Scientist: How does a nanobody grip a surface where greasy side chains sit among charged ones? Covering the former pays, but taking water away from the latter costs energy.

Colleague: That is the problem posed by this nucleotide-binding universal stress protein of the UspA family, from Roseobacteraceae. Every structure and outcome here is a computational prediction, and none comes from an experiment.

Scientist: The target is: MYKKILIALAPDQMDAAAELKAAARALADEGASILALSVIEIVPSYIEFQVPSSIYEMPREDVERRLEEALSDSPDILRRVEVGNPAATIRHVQETEGCDVVVLRSHSPALKDWVLGTTAGRVVRDVNCSIHVLR

The starting nanobody is: QVQLQESGGGLVQAGGSLRLSCAASGTFFRIDIMGWYRQAPGKEREFVAAILRFGYAWYADSVKGRFTISRDNAKNTVYLQMNSLKPEDTAVYYCAVSALGIDDGEWHLYWGQGTQVTVSS

Here is the predicted structure of the unmutated complex.
């Protein structure tokens, strides 16, 4: 059982919120805190698409709203939206918040392959706590 | 390797409309930004439009208000709805995607073969 649980919920995986929440609840000690983190991924500027620097401001507000809606029945779960590299941001938040387990989905529902998603694979290698991976 | 299959190009009268599609497939990659470039004869390839995984889009000034980009993440397919076409829109249109390689952790840019759009006056 864990005392400080981090749910990593990608902006395109809000439909998985119920499953991830249930997994976090099952892992929680009495009085555990649960933090839901959604990371908006920045693609590096060296990729040629003329990405405007302001393009990520609009997704933040929208993802905040979607996360609030997805967790509306769980006011005890803290919400956080960040912009950055997903795996690095998850590690940073896990370390700074002192989370003892990270709960995440291995890949988008739109993907049918057997391979861990890049975020999940990097989180497994990089974090220094337990990881619970949903398929 | 990401493979891109474009469709929907053709000949159209000025003021007309076309819808381009590009389906992306591959393993060991996560596709993120999808977009379109175009190249007219004798000119440099130029950016047209792109869209984030989350649906937020941006456009070159020359097409803003006339073109709309969209995507279907379940199918890894990007669309370009081109309205109020002008002769200066005549070009080969290239699909492009940015994808994160699962095995190397690096971002890659992939290009389609191109589809011809011809707008007659």
């Amino acid at each position: 059982m864990y005392k400080k649980i981090l749910i990593a919920l990608a902006p395109d995986q809000m439909d998985a919120a119920a499953e991830l929440k249930a997994a976090a609840r099952a892992l929680a000690d009495e009085g555990a805190s649960i933090l839901a983190l959604s990371v908006i991924e920045i693609v590096p500027s060296y990729i040629e698409f003329q990405v405007p620097s302001s393009i990520y401001e609009m997704p933040r507000e929208d993802v905040e709203r979607r996360l609030e809606e997805a967790l509306s029945d769980s006011p005890d779960i803290l919400r956080r939206v960040e912009v950055g590299n997903p795996a690095a941001t998850i590690r940073h938040v896990q370390e700074t918040e002192g989370c003892d387990v990270v709960v995440l989905r291995s890949h988008s529902p739109a993907l049918k392959d057997w391979v861990l998603g890049t975020t999940a694979g990097r989180v497994v290698r990089d974090v220094n706590c337990s990881i619970h991976v949903l398929r | 390797q990401v493979q891109l299959q474009e469709s929907g190009g053709g000949l159209v009268q000025a003021g007309g409309s076309l819808r381009l599609s590009c389906a992306a497939s591959g393993t060991f990659f996560r596709i993120d930004i999808m977009g379109w470039y175009r190249q007219a004869p004798g000119k440099e390839r130029e950016f047209v439009a792109a869209i984030l995984r989350f649906g937020y889009a941006w456009y070159a000034d020359s097409v803003k208000g006339r073109f709309t980009i969209s995507r279907d993440n379940a199918k890894n397919t990007v669309y370009l709805q081109m309205n109020s076409l002008k002769p200066e829109d005549t070009a080969v249109y290239y699909c492009a995607v940015s994808a994160l390689g699962i095995d190397d952790g690096e971002w890659h840019l992939y290009w389609g073969q191109g589809t011809q759009v011809t707008v007659s006056s």

Numbering runs sequentially along each chain, without an antibody scheme, and swaps are always in the binder. We begin with L52N and Y56F in CDR2 and W107V in CDR3. What do the old residues touch?

Colleague: That is unknown, since the start has no reliable placement on the target. Predicted binding is reduced, and the variant cannot be placed either, so no contacts explain why. The start remains the running best.

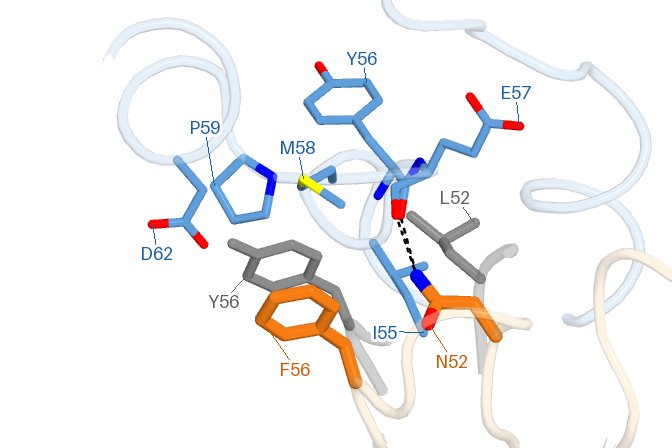
Y56F and L52N near target Ile55, Met58 and Pro59, with old side chains gray, new ones orange and target residues blue. In every panel, a dashed line is a polar contact in that particular model; the text follows the consensus of the predictions, so the two can differ.

Scientist: From that same start, what about D32N and G35F in CDR1, with F54Y in CDR2?

Colleague: Predicted binding is greatly improved, and this becomes the running best. Asn32 hydrogen-bonds to the backbone of target Glu41, and Phe35 meets target Val51. Tyr54 lies against target Pro11 and Asp12, its backbone bonding to Arg66. Removing a negative charge beside Glu41 plausibly helps, though the swaps share the credit.

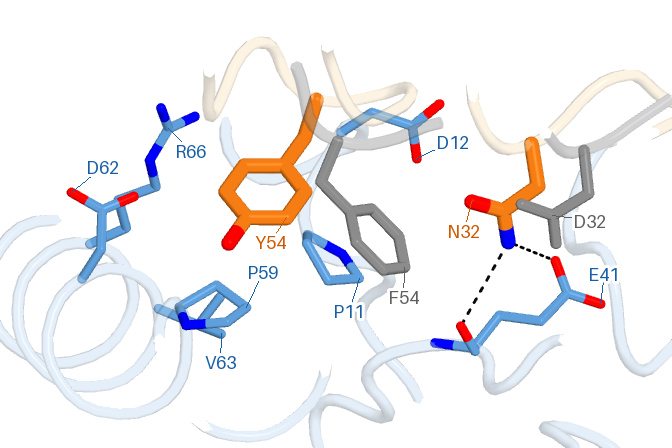
F54Y and D32N with target Pro11, Asp12, Glu41 and Arg66.

Scientist: Next are F29Y and S98T. In CDR1, Phe29 touches target Leu116 and Thr118; in CDR3, Ser98 grazes target Val43 and Ile47.

Colleague: This is a better predicted binder, and both swaps carry forward. Tyr29 keeps target Thr118, Thr98 settles against target Val43, and binder Leu52 gains target Ile55 and Tyr56. Snugger packing may be the reason.

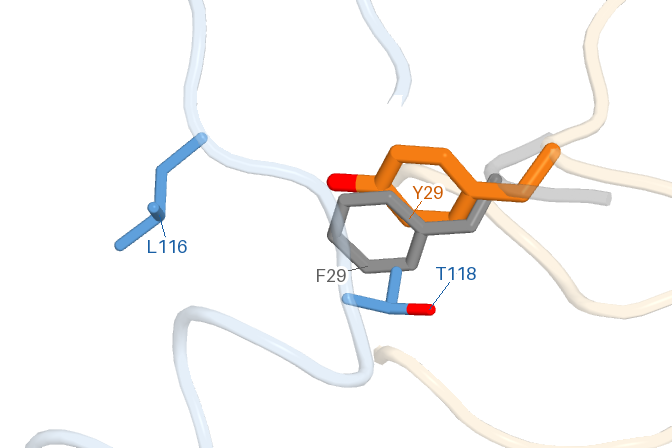
F29Y beside target Leu116 and Thr118.

Scientist: And R53I, Y54I and E106L? Arg53 in CDR2 forms salt bridges with target Asp12 and Glu41. Tyr54 contacts target Pro11, Asp12, Ile40 and the Glu41 backbone, while Glu106 in CDR3 hydrogen-bonds to target Tyr46.

Colleague: Predicted binding is reduced. Both isoleucines touch target Asp12, but the salt bridges and those side-chain hydrogen bonds vanish. Hydrocarbon probably compensates poorly for the target's charges.

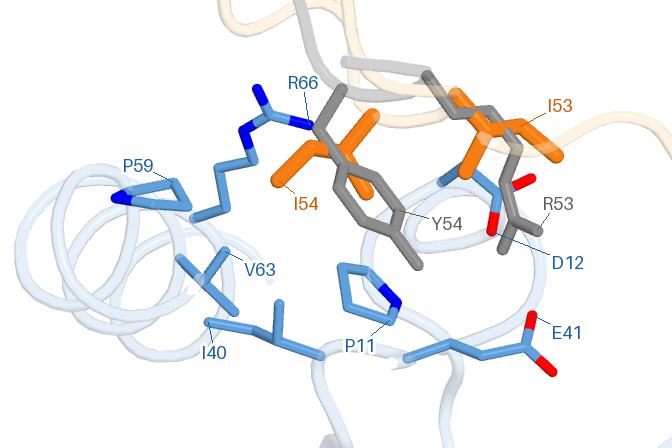
Y54I and R53I with target Pro11, Asp12 and Glu41.

Scientist: What of A50L, R53V and G105L? Ala50 in CDR2 brushes target Val51, Arg53 pairs with those two acids, and Gly105 in CDR3 bonds through its backbone to target Arg122.

Colleague: The result is a far poorer predicted binder. Leu50 reaches target Val51 and Ile55, but Val53 cannot form salt bridges, and the hydrogen bonds from binder positions 32 and 105 disappear. The polar losses seem to outweigh the added packing.

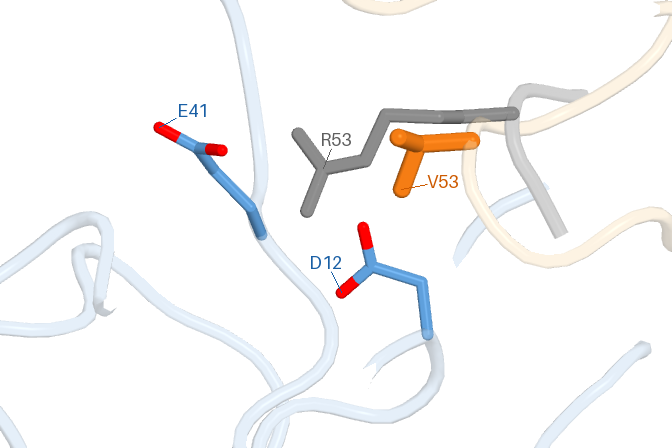
R53V beside target Asp12 and Glu41.

Scientist: Then come I33Y, Y56F and W107R. Ile33 in CDR1 touches target Val43, Phe49 and Tyr56. The binder's own Tyr56 lies on target Met58, Pro59 and Asp62, and Trp107 covers target Glu41, Val43 and Pro44.

Colleague: Predicted binding is sharply reduced, leaving no dependable pose. Crowding at 33 or losing the broad tryptophan ring could be responsible.

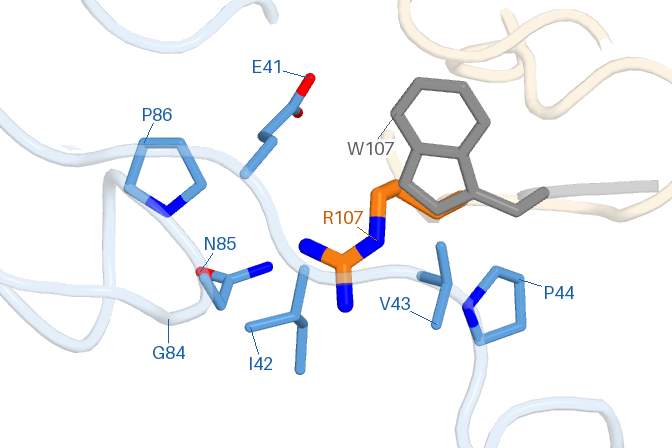
W107R with target Glu41, Val43 and Pro44.

Scientist: How about R30G and N32D in CDR1? Arg30 pairs with target Glu41 and hydrogen-bonds to Thr118; Asn32 meets the target's Glu41 backbone and Val43.

Colleague: This is a much poorer predicted binder, with no settled placement. Deleting a positive charge and adding a negative one beside target Glu41 likely turns attraction into repulsion.

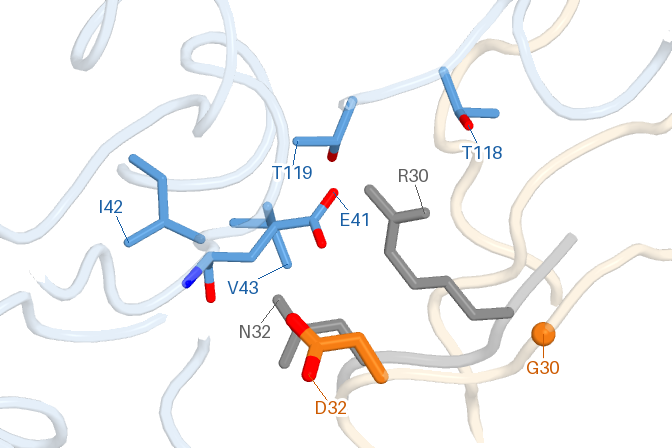
N32D and R30G near target Glu41, Val43 and Thr118.

Scientist: This round has T98N, G105R and L109K, all in CDR3. The old residues contact target Val43, Arg122 and Ile47, respectively.

Colleague: Predicted binding is improved, and all three join the running best. Asn98 hydrogen-bonds to target Glu48, and Lys109 forms a salt bridge with it. Satisfying that acid probably drives the gain. Arg105 sits near the like charge of target Arg125, so it may simply be tolerated.

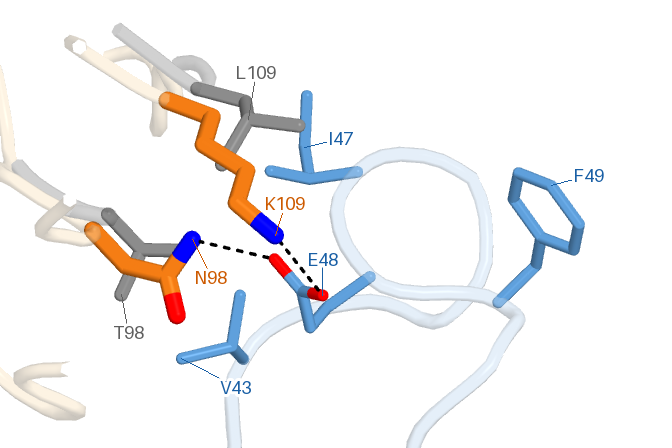
T98N and L109K with target Val43, Ile47 and Glu48.

Scientist: What about Y29S, N32D and Y54S? Tyr29 now touches target Leu111 and Thr118, Asn32 holds the target's Glu41 backbone, and Tyr54 covers target Pro11, Asp12 and Ile40.

Colleague: Predicted binding falls steeply, and the complex becomes uncertain. Serines probably cannot fill the space of two rings, and aspartate lacks the side-chain hydrogen that asparagine donates.

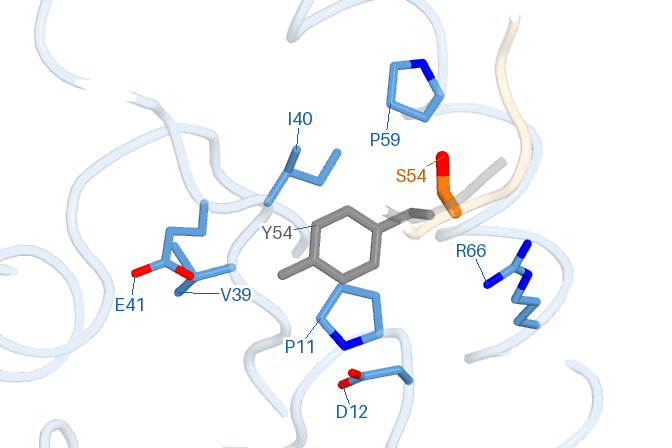
Y54S, overlaid on the earlier design's pose, near target Pro11, Asp12 and Ile40.

Scientist: And L52W, Y56T and L100F? Leu52 nestles against target Ile55, Tyr56 and Pro59, binder Tyr56 against target Met58 and Pro59, and Leu100 in CDR3 against target Thr118.

Colleague: They give a far poorer predicted binder without a trustworthy pose. Enlarging one side chain while shrinking its neighbor may spoil the fit along the target's helical surface.

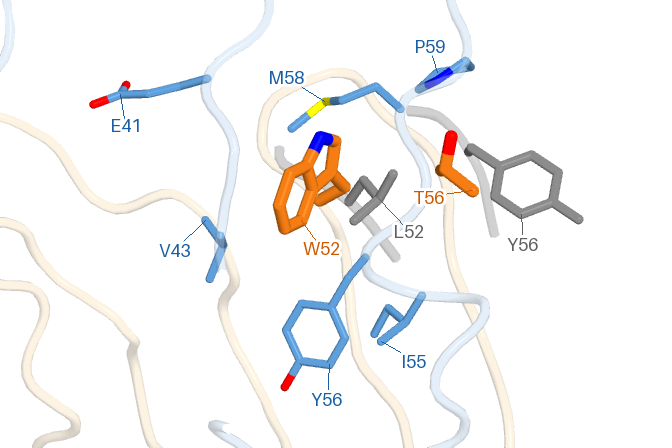
L52W and Y56T with target Ile55, Tyr56, Met58 and Pro59.

Scientist: Now R30G and N32D come with Y54N, changing two partners of target Glu41 and the ring over target Pro11, Asp12 and Ile40.

Colleague: Predicted binding is greatly reduced, and no clear pose emerges. The first two swaps already do that together, so this says little about Asn54.

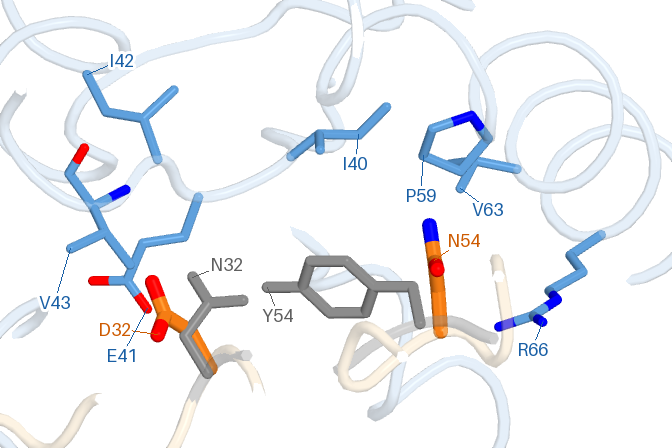
Y54N and N32D, overlaid on the earlier design's pose, near target Ile40, Glu41 and Val43.

Scientist: Next are R30K, I33K and L100Y. Arg30 engages target Glu41 and Thr118, Ile33 lies on target Val43 and Val51, and Leu100 touches target Thr118.

Colleague: The variant is a much poorer predicted binder. Lys30 and Lys33 pair with target Glu41 and Glu48, respectively, and Tyr100 hydrogen-bonds to target Arg122, but the pose shifts. New polar links apparently cannot repay the lost packing, including that on the valines.

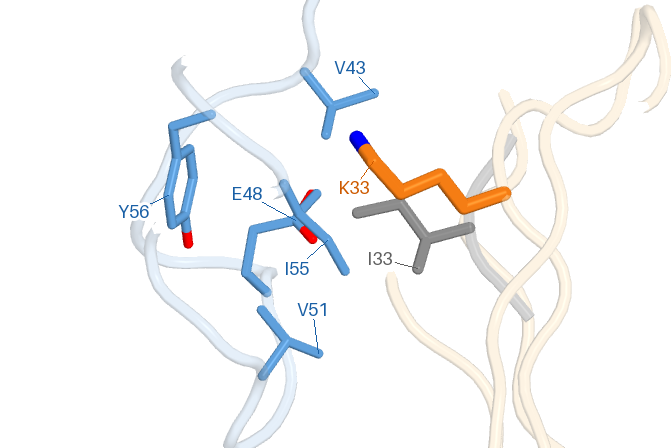
I33K among target Val43, Glu48 and Val51.

Scientist: What of F28Y, R53H and I102F? Phe28 in CDR1 and Ile102 in CDR3 make no lasting contact, while Arg53 bridges target Asp12 and Glu41.

Colleague: Predicted binding is heavily reduced, with no reliable placement. Histidine is shorter than arginine and mostly neutral, making it the likeliest cause, though it is not isolated.

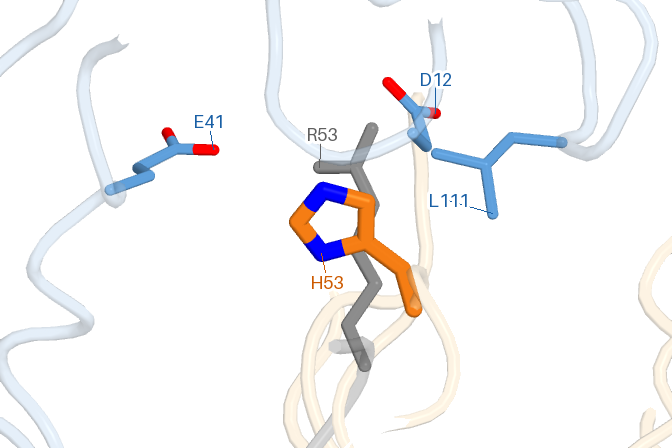
R53H near target Asp12, Glu41 and Leu111.

Scientist: And F35K with N98H? Phe35 rests on target Glu48 and Val51; Asn98 touches target Val43 and hydrogen-bonds to Glu48.

Colleague: A far poorer predicted binder results, its position unresolved. Despite the nearby acid, lysine may be no substitute for the ring's packing, and histidine may not fit where the amide does.

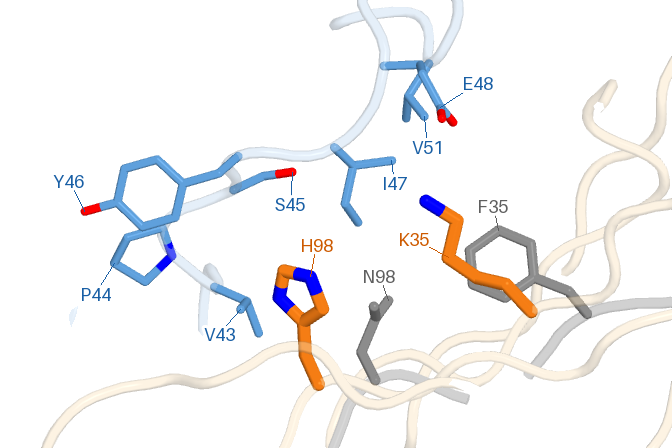
N98H and F35K with target Val43, Glu48 and Val51.

Scientist: How do Y29F and Y54W fare? Tyr29 contacts target Leu111 and Thr118, and Tyr54 target Pro11, Asp12, Ile40 and Arg66.

Colleague: Predicted binding is much reduced. Trp54 touches more of the target and hydrogen-bonds to its Asp62, but the binder moves. Phe29 has no steady partner, and binder Ile33, Phe35 and Leu52 each lose a contact. The larger ring may gain locally at the expense of the overall fit.

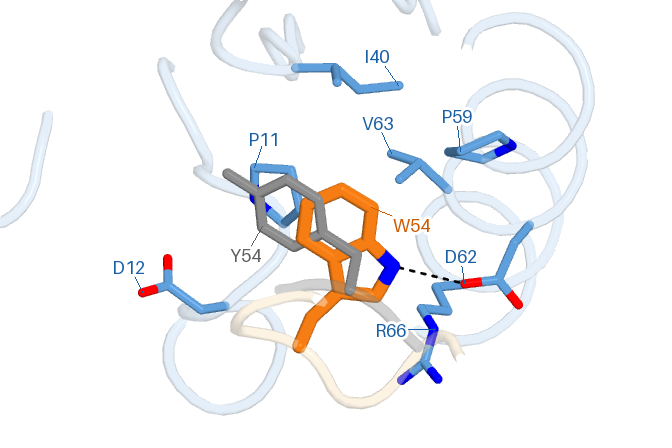
Y54W with target Pro11, Asp12, Asp62 and Arg66.

Scientist: Then W58M and E106L? Trp58 in CDR2 covers target Val51 and Ile55, and Glu106 hydrogen-bonds to target Tyr46.

Colleague: This makes a far poorer predicted binder. Met58 keeps only target Ile55, Leu106 finds no stable contact, and the pose slides. Either old residue could be helping to hold the alignment.

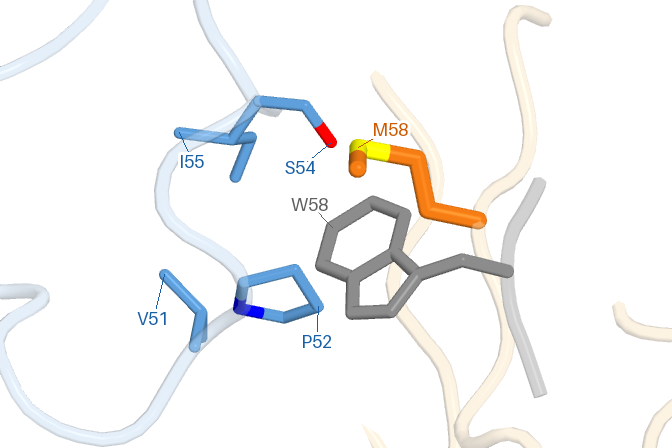
W58M beside target Val51 and Ile55.

Scientist: What about W107N and K109N? Trp107 lies across target Glu41, Pro44 and Ile47, and Lys109 pairs with target Glu48.

Colleague: Predicted binding is severely reduced, and no convincing pose remains. Small neutral amides presumably replace neither the broad ring nor the charge.

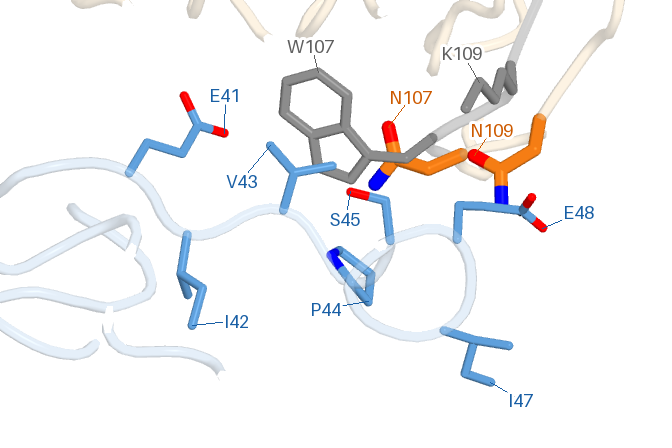
W107N and K109N with target Glu41, Pro44, Ile47 and Glu48.

Scientist: Which design is best overall?

Colleague: The one from round eight, a far better predicted binder than the start, with a confidently modelled interface. It carries F29Y, D32N, G35F, F54Y, S98N, G105R and L109K: QVQLQESGGGLVQAGGSLRLSCAASGTFYRINIMFWYRQAPGKEREFVAAILRYGYAWYADSVKGRFTISRDNAKNTVYLQMNSLKPEDTAVYYCAVNALGIDDREWHKYWGQGTQVTVSS

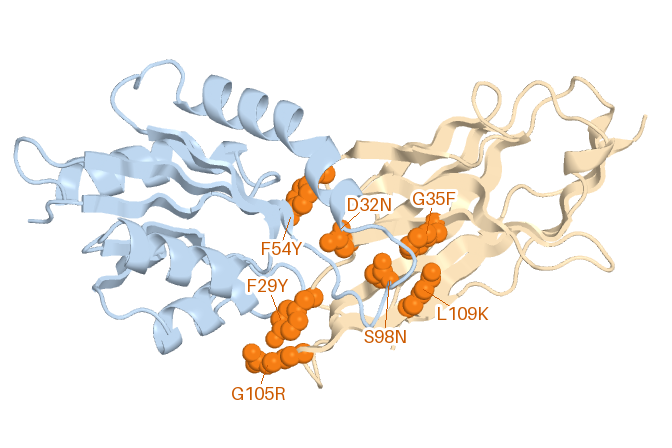
The whole final complex, with the target pale blue, the binder pale orange and side chains that differ from the start as orange spheres.

Scientist: So what does this target want from a binder?

Colleague: The swaps come in groups, so individual preferences are inferred. The predictions favor partners for the target's acids: binder Arg30 and Arg53 around target Glu41 and Asp12, neutral Asn32 at the Glu41 backbone, and binder Asn98 and Lys109 at target Glu48.

They also favor well-fitted packing: binder Ile33 and Phe35 on the target's valines, Leu52, Tyr56 and Trp58 along its helical surface, Tyr54 over target Pro11, and Trp107 over target Pro44. They argue against aspartate at binder position 32, losing the charge at 53, lysines in place of the packing residues at 33 and 35, and extra bulk that gains local contacts while displacing the rest of the binder.